# A nanobody against a Neisseria factor H binding protein-like domain

We start with a nanobody whose CDR loops and nearby framework lie across the strands of its target, the factor H binding protein-like C-terminal domain-containing protein of Neisseria weixii.

The target: MSGSFQYKGVALSSNGQGVFNYHVDFAQKTGSGEITGLKEHGHITLHKAVITDKLDSTLFQGITSKPMAGIEGKATGSNLDCNPVYRLGFFGPKAEEIAGHIEVRNQDPIHKHTYTTHPIGFSGLRQ

The starting design: DVQLVESGGGLVQPGGSLRLSCAASESFPGFNFLAWYRQGPGEQRELVAVIIGERITLYADSVKGRFTISRDNAKNMVYLLMSNLRPEDTAVYYCNRQNRGPWGQGTQVTVSS

The two are predicted to dock like this:
């Protein structure tokens, strides 16, 4: 793949839906994007990160150790403790779809060394 | 256009179980991200569950622990197993790939004694 593409779609949390926008530059091998509209998180930035062929595919497909093409990067936003990692995979023979998640970790306000985790899922179709 | 067809709804007593099915006619872009939604009488459509790929699942707080989303890629099927059903689960249930049209007719679930 060469060139740059926009991916647009939705993001979902347990209590809301937002908008997912992501830009992939296959020449520079980078991606970045954002999630908006999830009230508890405000504007989520999906920081620029490099494309890898070594993403752990067990995040998306059964029990397998085979690597896949994807991106792993840092996410920031409201109520995103510890700047969690976002992960996405490329799907389809021409990377027509991306899909992934953020594992949100929030420190327990009473038990400071305890965290709760919950996913934000997202997907986008190439424009 | 690929169509998504919901089935498996019905009338069930409180505490009962149902399994909903979402059938696609073929694999397509967006199949790696499928969600179940529901719309109760006079309410807006709301998220119930999401599956991303084969393993990543997300559930609305109201159904967590009671509903399970799963898929069978060989059959192009996504399922919603609903357990310990309550009257407030009464709704038309829809599957959709990104909360965008076209929407199917849905499948009615009614929980009543």
């Amino acid at each position: 793949m060469s060139g740059s593409f926009q991916y647009k779609g939705v993001a979902l949390s347990s209590n809301g839906q937002g908008v997912f926008n992501y830009h992939v530059d296959f020449a520079q091998k980078t991606g970045s994007g954002e999630i908006t509209g999830l009230k508890e998180h405000g504007h989520i930035t999906l920081h620029k990160a490099v494309i890898t062929d070594k993403l752990d595919s067990t995040l998306f497909q059964g029990i397998t150790s085979k690597p896949m093409a994807g991106i792993e990067g840092k996410a920031t936003g409201s109520n995103l403790d510890c700047n969690p990692v976002y992960r996405l995979g490329f799907f389809g023979p021409k990377a027509e779809e991306i899909a992934g998640h953020i594992e949100v970790r929030n420190q327990d306000p009473i038990h400071k060394h305890t965290y709760t985790t919950h996913p934000i899922g997202f997907s986008g179709l190439r424009q | 256009d690929v169509q998504l067809v919901e089935s498996g709804g019905g009338l069930v007593q409180p505490g009962g179980s149902l399994r909903l099915s979402c059938a696609a006619s073929e694999s397509f872009p967006g199949f790696n991200f499928l969600a179940w939604y529901r719309q109760g009488p006079g309410e807006q459509r709301e998220l119930v569950a999401v599956i991303i790929g084969e393993r990543i699942t997300l559930y609305a707080d109201s159904v967590k622990g009671r509903f399970t989303i799963s898929r069978d890629n060989a059959k192009n099927m996504v399922y919603l197993l609903m357990s310990n059903l309550r009257p407030e689960d009464t709704a038309v249930y829809y599957c959709n790939r990104q909360n965008r049209g076209p929407w199917g007719q849905g499948t009615q679930v009614t929980v009543s004694s």

Numbering runs sequentially along each chain, with no antibody scheme. Every structure and binding effect here is computed, not measured, and could be mistaken.

The binder's CDR1 sits by target F91 and E97, and its CDR2 meets the short helix at target T58 to F60. Its CDR3 reaches target V10, Q17 and S123.

## Around the CDR loops

Our first design is G53D+N99S. Binder G53, in CDR2, grazes target F60, while binder N99, in CDR3, hydrogen-bonds to target Q17. The predicted call: far worse. The model cannot place this binder reliably. A charge beside a phenyl ring or a lost hydrogen bond could be responsible.

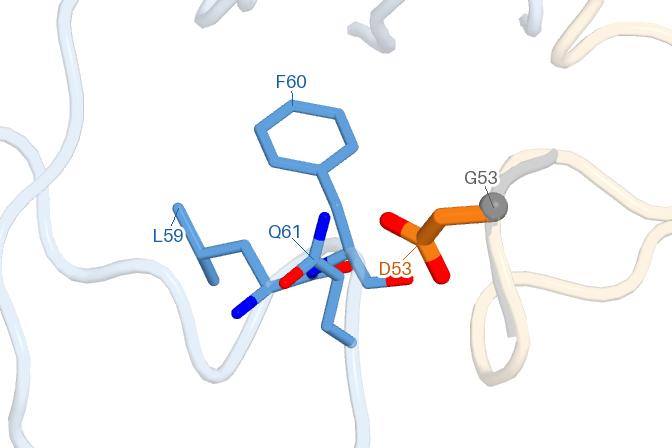
G53D, laid onto the earlier pose, with the old side chain gray, the new one orange and target L59, F60 and Q61 blue. Throughout, dashed lines are the polar contacts of just the one model drawn; the description keeps to bonds found in a majority of the models.

Next comes G30L+L58N. Binder G30 makes a backbone hydrogen bond to target E97, and binder L58 rests against target S13, P119 and I120. With these swaps in place, the target is predicted to be engaged far worse than by the running best. Again no dependable pose emerges. Leucine may crowd CDR1, or asparagine may be too polar for its patch.

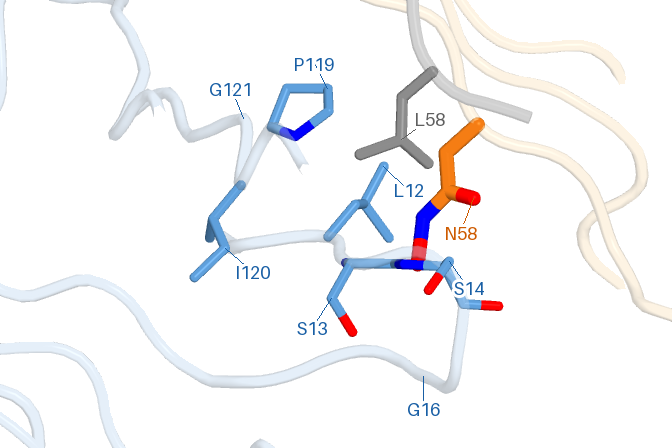
L58N among target L12, S13, P119 and I120.

Now take N32A+L34M+L58V+Q98N. Binder N32 touches target F91 and hydrogen-bonds to target E97, binder L34 has no lasting contact, and binder L58 lies by target P119. Binder Q98 touches target V10 and hydrogen-bonds to target S123. Against the running best, this variant wins on predicted affinity, and all its swaps carry forward.

Binder A32 keeps the contact with target F91, binder V58 adds target L12, and binder M34 stays clear. The shorter binder N98 hydrogen-bonds to the backbone of target V10 and S123, and binder F33 gains a backbone bond to target E97. Smaller side chains may allow closer seating, though no swap can be credited alone.

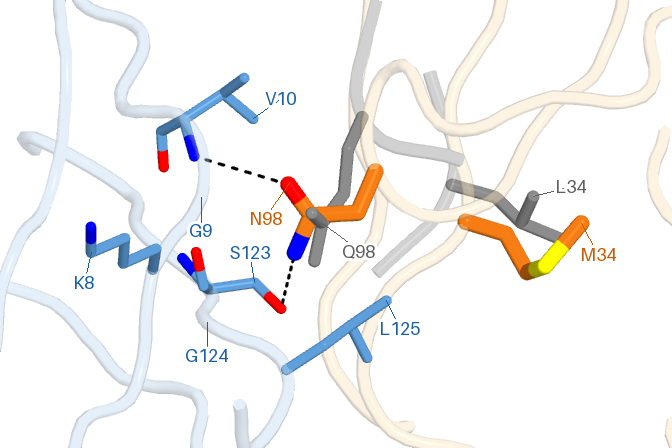
Q98N and L34M, with target V10, S123 and L125.

In E54Q+V58W, binder E54 starts out bonded backbone to backbone with target F60, and binder V58 sits against target L12, S13 and P119. This design is predicted to underperform the running best by a wide margin. The pose shifts: binder Q54 pairs with target L59 instead, and binder W58 reaches toward target Q17. Tryptophan's bulk plausibly displaces the binder.

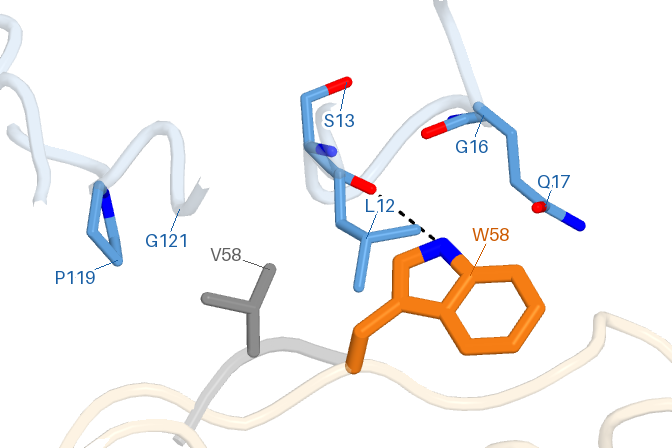
V58W beside target L12, S13, Q17 and P119.

## CDR1 and CDR2

F31I changes a binder CDR1 residue with no lasting target contact. The predicted call: better, so we keep it. Binder I31 only brushes target E97, which hardly explains the gain; the loop's own shape may matter.

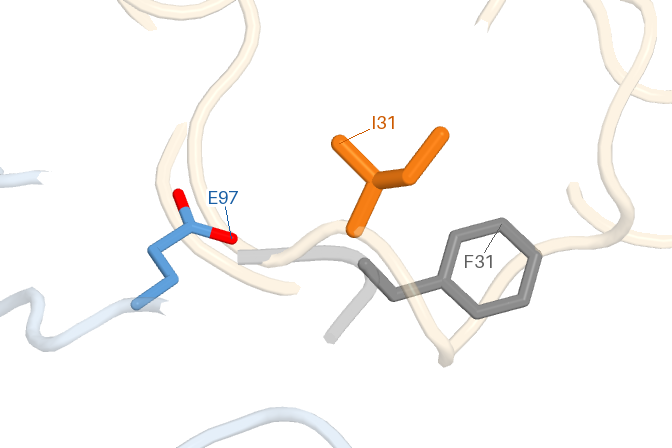
F31I near target E97.

Consider I52A+Y59H, both in CDR2. Binder I52 nestles among target F60, A99, G100 and G121, while binder Y59 skims target L12 to S14. With this pair in place, modelled binding is far weaker than for the running best. Binder H59 skims the same residues, but binder A52 loses the isoleucine's contacts, and CDR1's backbone bonds to target E97 disappear. An unfilled hydrophobic hollow is the likelier cause.

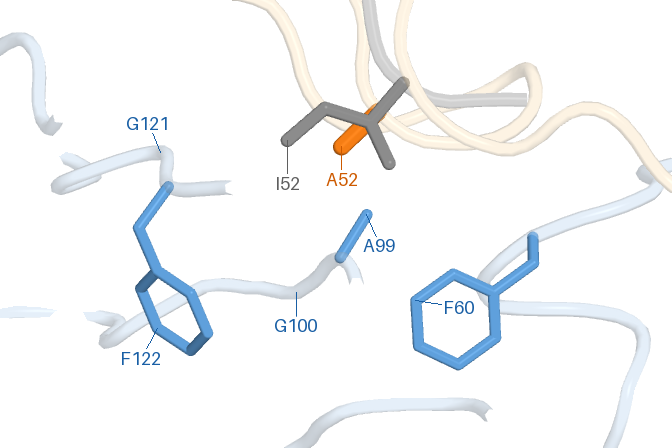
I52A by target F60, A99, G100 and G121.

Then we have R55K+R100N. Binder R55 lies against target L59 and F60 and bonds to the backbone of target F60 and G62; binder R100 touches target L125. This variant roughly ties the running best on predicted affinity and is not adopted. Binder K55 keeps those backbone bonds, while binder N100 retains only a faint touch. Neither arginine appears essential.

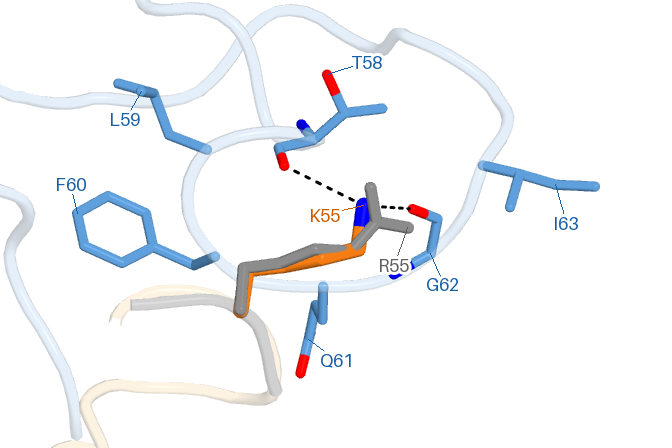
R55K along target T58 to I63.

F28I+P29S replaces binder CDR1 residues that make no sustained target contact. This design is predicted to outperform the running best, and both swaps carry forward. The new residues also stay off the target, so contacts offer no explanation. Removing proline might let the loop relax.

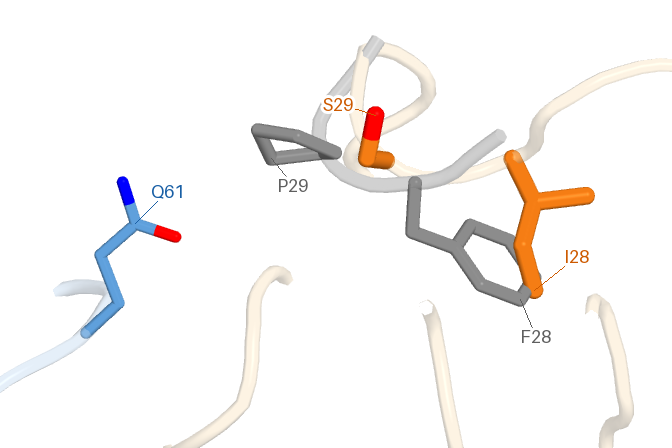
P29S and F28I, with target Q61.

On to A32N+E54A. Binder A32 touches target F91 and bonds through its backbone to target E97; binder E54 pairs with target F60 and touches target Q61. The predicted call: far worse. Both new residues keep those contacts, but binder R55 loses its bonds to target F60 and G62. CDR2 may be less well seated, though the cause stays uncertain.

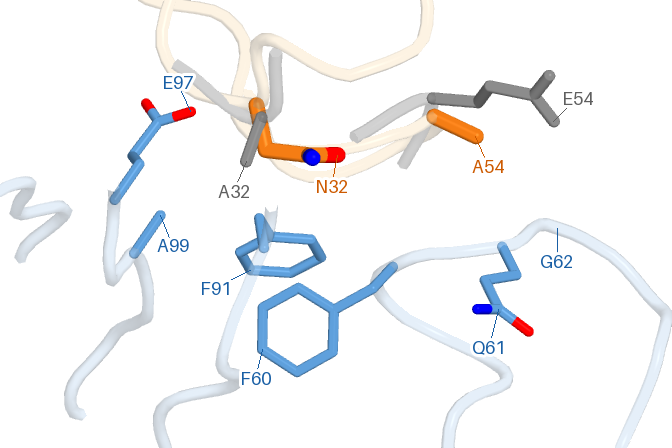
E54A and A32N, with target F60, Q61, F91 and E97.

## The target's strands and helix

Here is I31Y+R55S+V58L+N98Q. Binder I31 brushes target E97, binder R55 bonds to the backbone of target T58, F60 and G62, and binder V58 meets target L12, S13 and P119. Binder N98 bonds to target V10 and S123. With these swaps, the target is predicted to be engaged far less well than by the running best.

Binder Y31 still only brushes target E97, and binder S55 bonds to target L59 instead. Binder L58 loses target S13, and binder Q98 loses the bond to target V10. Several small misfits may add up.

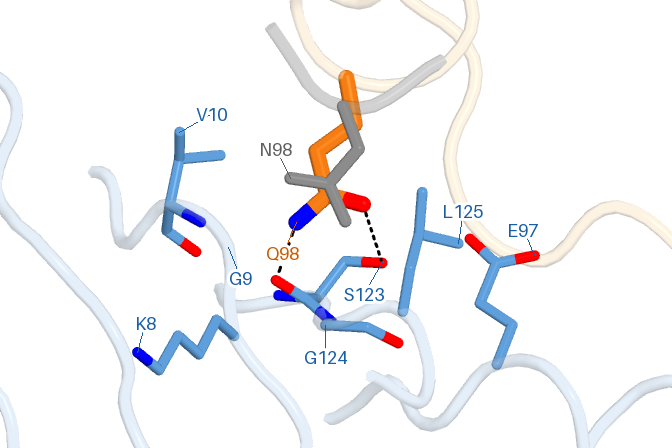
N98Q by target V10, S123 and L125.

Now I31F+F33R. Binder I31 has only its light touch on target E97, whereas binder F33 lies against target V10, F122 and S123 and bonds through its backbone to target E97. Against the running best, this variant loses heavily on predicted affinity. Binder R33 keeps only target S123, while binder F31 grazes target F91 and E97. Arginine probably suits this largely nonpolar patch poorly, although the design also undoes a helpful swap.

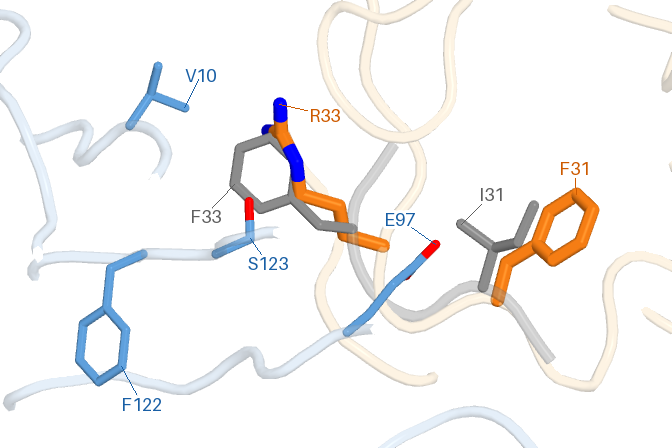
F33R and I31F, with target V10, E97, F122 and S123.

N98D stands alone. Binder N98 hydrogen-bonds to the backbone of target V10 and S123 and to the S123 side chain, and touches target L125. This design about matches the running best in predicted binding, so asparagine stays. Binder D98 keeps only the contact with target L125. Compact, polar character may therefore matter more than those particular bonds.

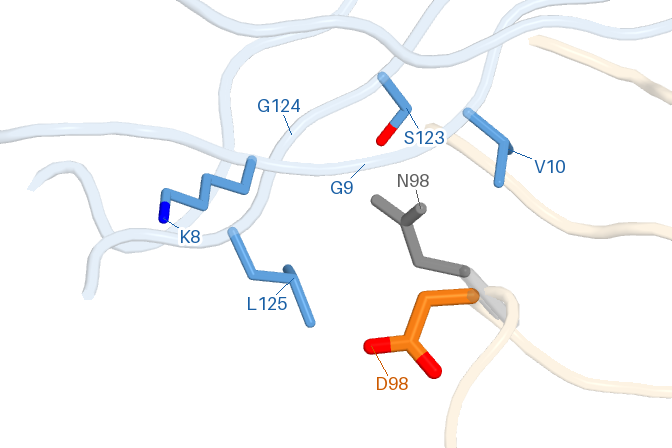
N98D beside target V10, S123 and L125.

N98Y+R100S changes that same asparagine, bonded to target V10 and S123, along with binder R100, which touches target L125. The predicted call: far worse. Binder Y98 contacts only target L125, and binder S100 loses touch altogether. Since aspartate gives up the same bonds harmlessly, tyrosine's bulk is a suspect, though serine may contribute.

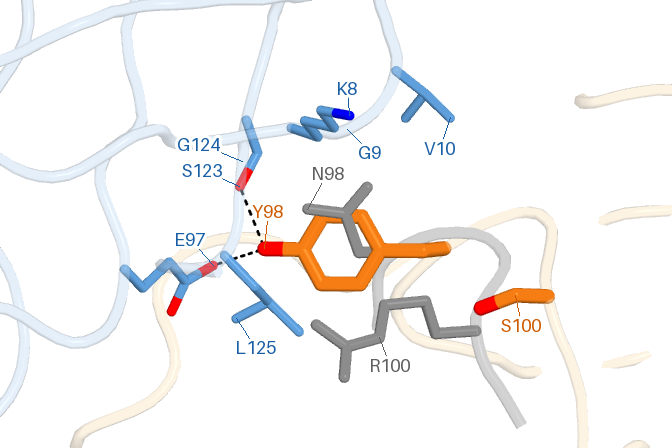
N98Y and R100S, with target V10, S123 and L125.

R55Y replaces the binder arginine that bonds to the backbone of target T58, F60 and G62. With it in place, the target is predicted to be engaged about as well as by the running best, which we retain. Binder Y55 gives up those bonds and leans on target Q61 and G62. A large side chain may find more than one way to rest here.

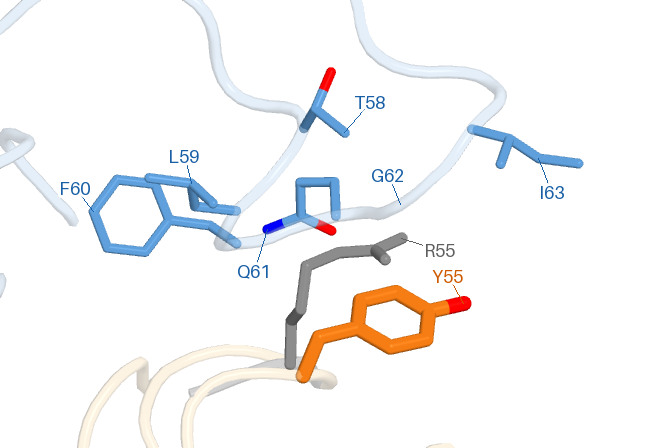
R55Y along target T58 to I63.

Next is E54L+T57V+R97F+R100I. Binder E54 meets target F60 and Q61, and binder T57 grazes target P119. Binder R97 forms a salt bridge with target E97, and binder R100 touches target L125. This variant falls far behind the running best on predicted affinity. Binder L54, V57 and I100 keep their predecessors' contacts, but binder F97 has none that lasts. The lost charge pair is a plausible cause, though it is not isolated.

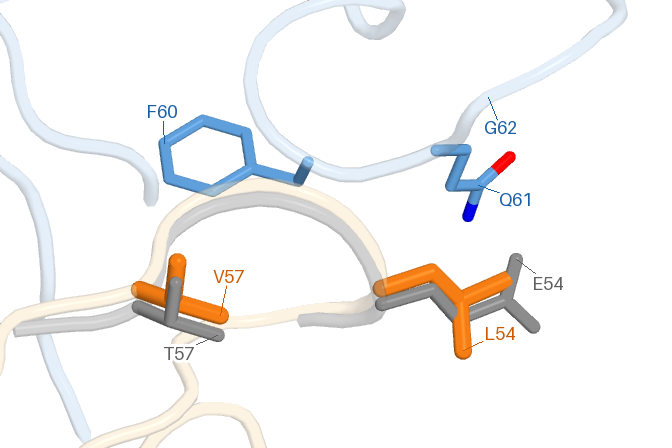
E54L and T57V, with target F60, Q61 and G62.

With N98L, the binder asparagine bonded to target V10 and S123 becomes hydrophobic. This design is predicted to bind far more weakly than the running best. Binder L98 touches target V10 and S123 through L125, but makes no hydrogen bonds. Aspartate lacks them too, so the trouble is probably a bulkier, nonpolar group against polar strand atoms.

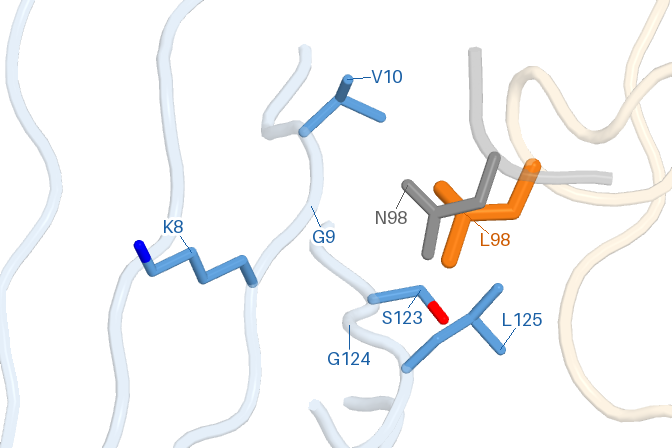
N98L against target V10, S123, G124 and L125.

Take A32N+F33D+V58L+N98Q. Binder A32 touches target F91, and binder F33 covers target V10, F122 and S123. Binder V58 meets target L12, S13 and P119, and binder N98 bonds to target V10 and S123. The predicted call: far worse. The model finds no trustworthy placement. Apart from F33D, these swaps restore starting residues, so suspicion falls on a negative charge in a nonpolar patch near target E97.

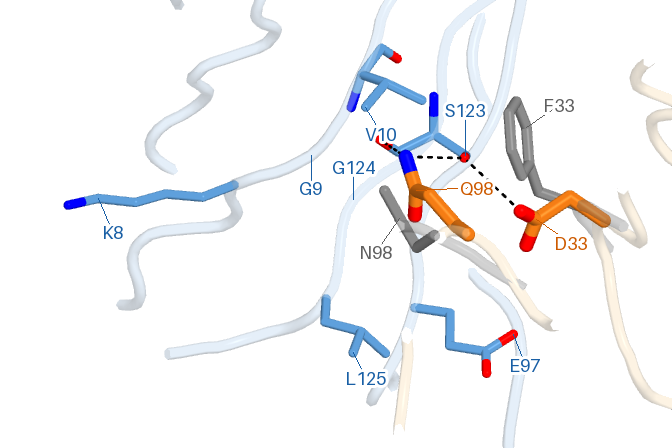
N98Q and F33D, with target V10, E97, S123 and L125.

## What this target wants

The best design overall carries F28I+P29S+F31I+N32A+L34M+L58V+Q98N. It has a confidently modelled interface and is predicted to bind far better than the start.

Its sequence: DVQLVESGGGLVQPGGSLRLSCAASESISGIAFMAWYRQGPGEQRELVAVIIGERITVYADSVKGRFTISRDNAKNMVYLLMSNLRPEDTAVYYCNRNNRGPWGQGTQVTVSS

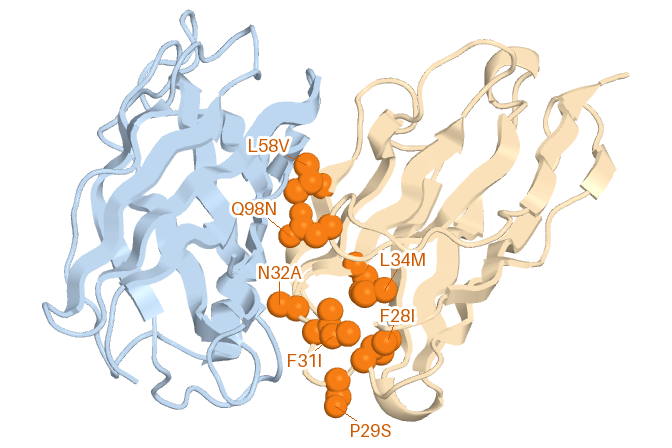
The whole final complex, with the target pale blue, the binder pale orange and side chains that differ from the start as orange spheres.

The predictions favor hydrophobic cover for the target's strands: binder F33 over target V10 and F122, binder I52 by target F60 and A99, and a modest valine at binder 58 by target L12 and P119. Binder L47, V50 and I56 extend that surface, but go untested.

Among polar contacts, they favor a compact asparagine or aspartate at binder 98. They also lean toward keeping binder E54 at the helix, and binder R97 and the CDR1 backbone against target E97. Binder 55 accepts arginine, lysine or tyrosine. Binder I31 and the I28 and S29 pair help predicted binding with little or no direct contact.

The predictions argue against leucine at binder 98. Less certainly, because these come with other swaps, they disfavor tyrosine there, charge at binder 33, alanine at binder 52, tryptophan or asparagine at binder 58, and replacing binder G30 or G53.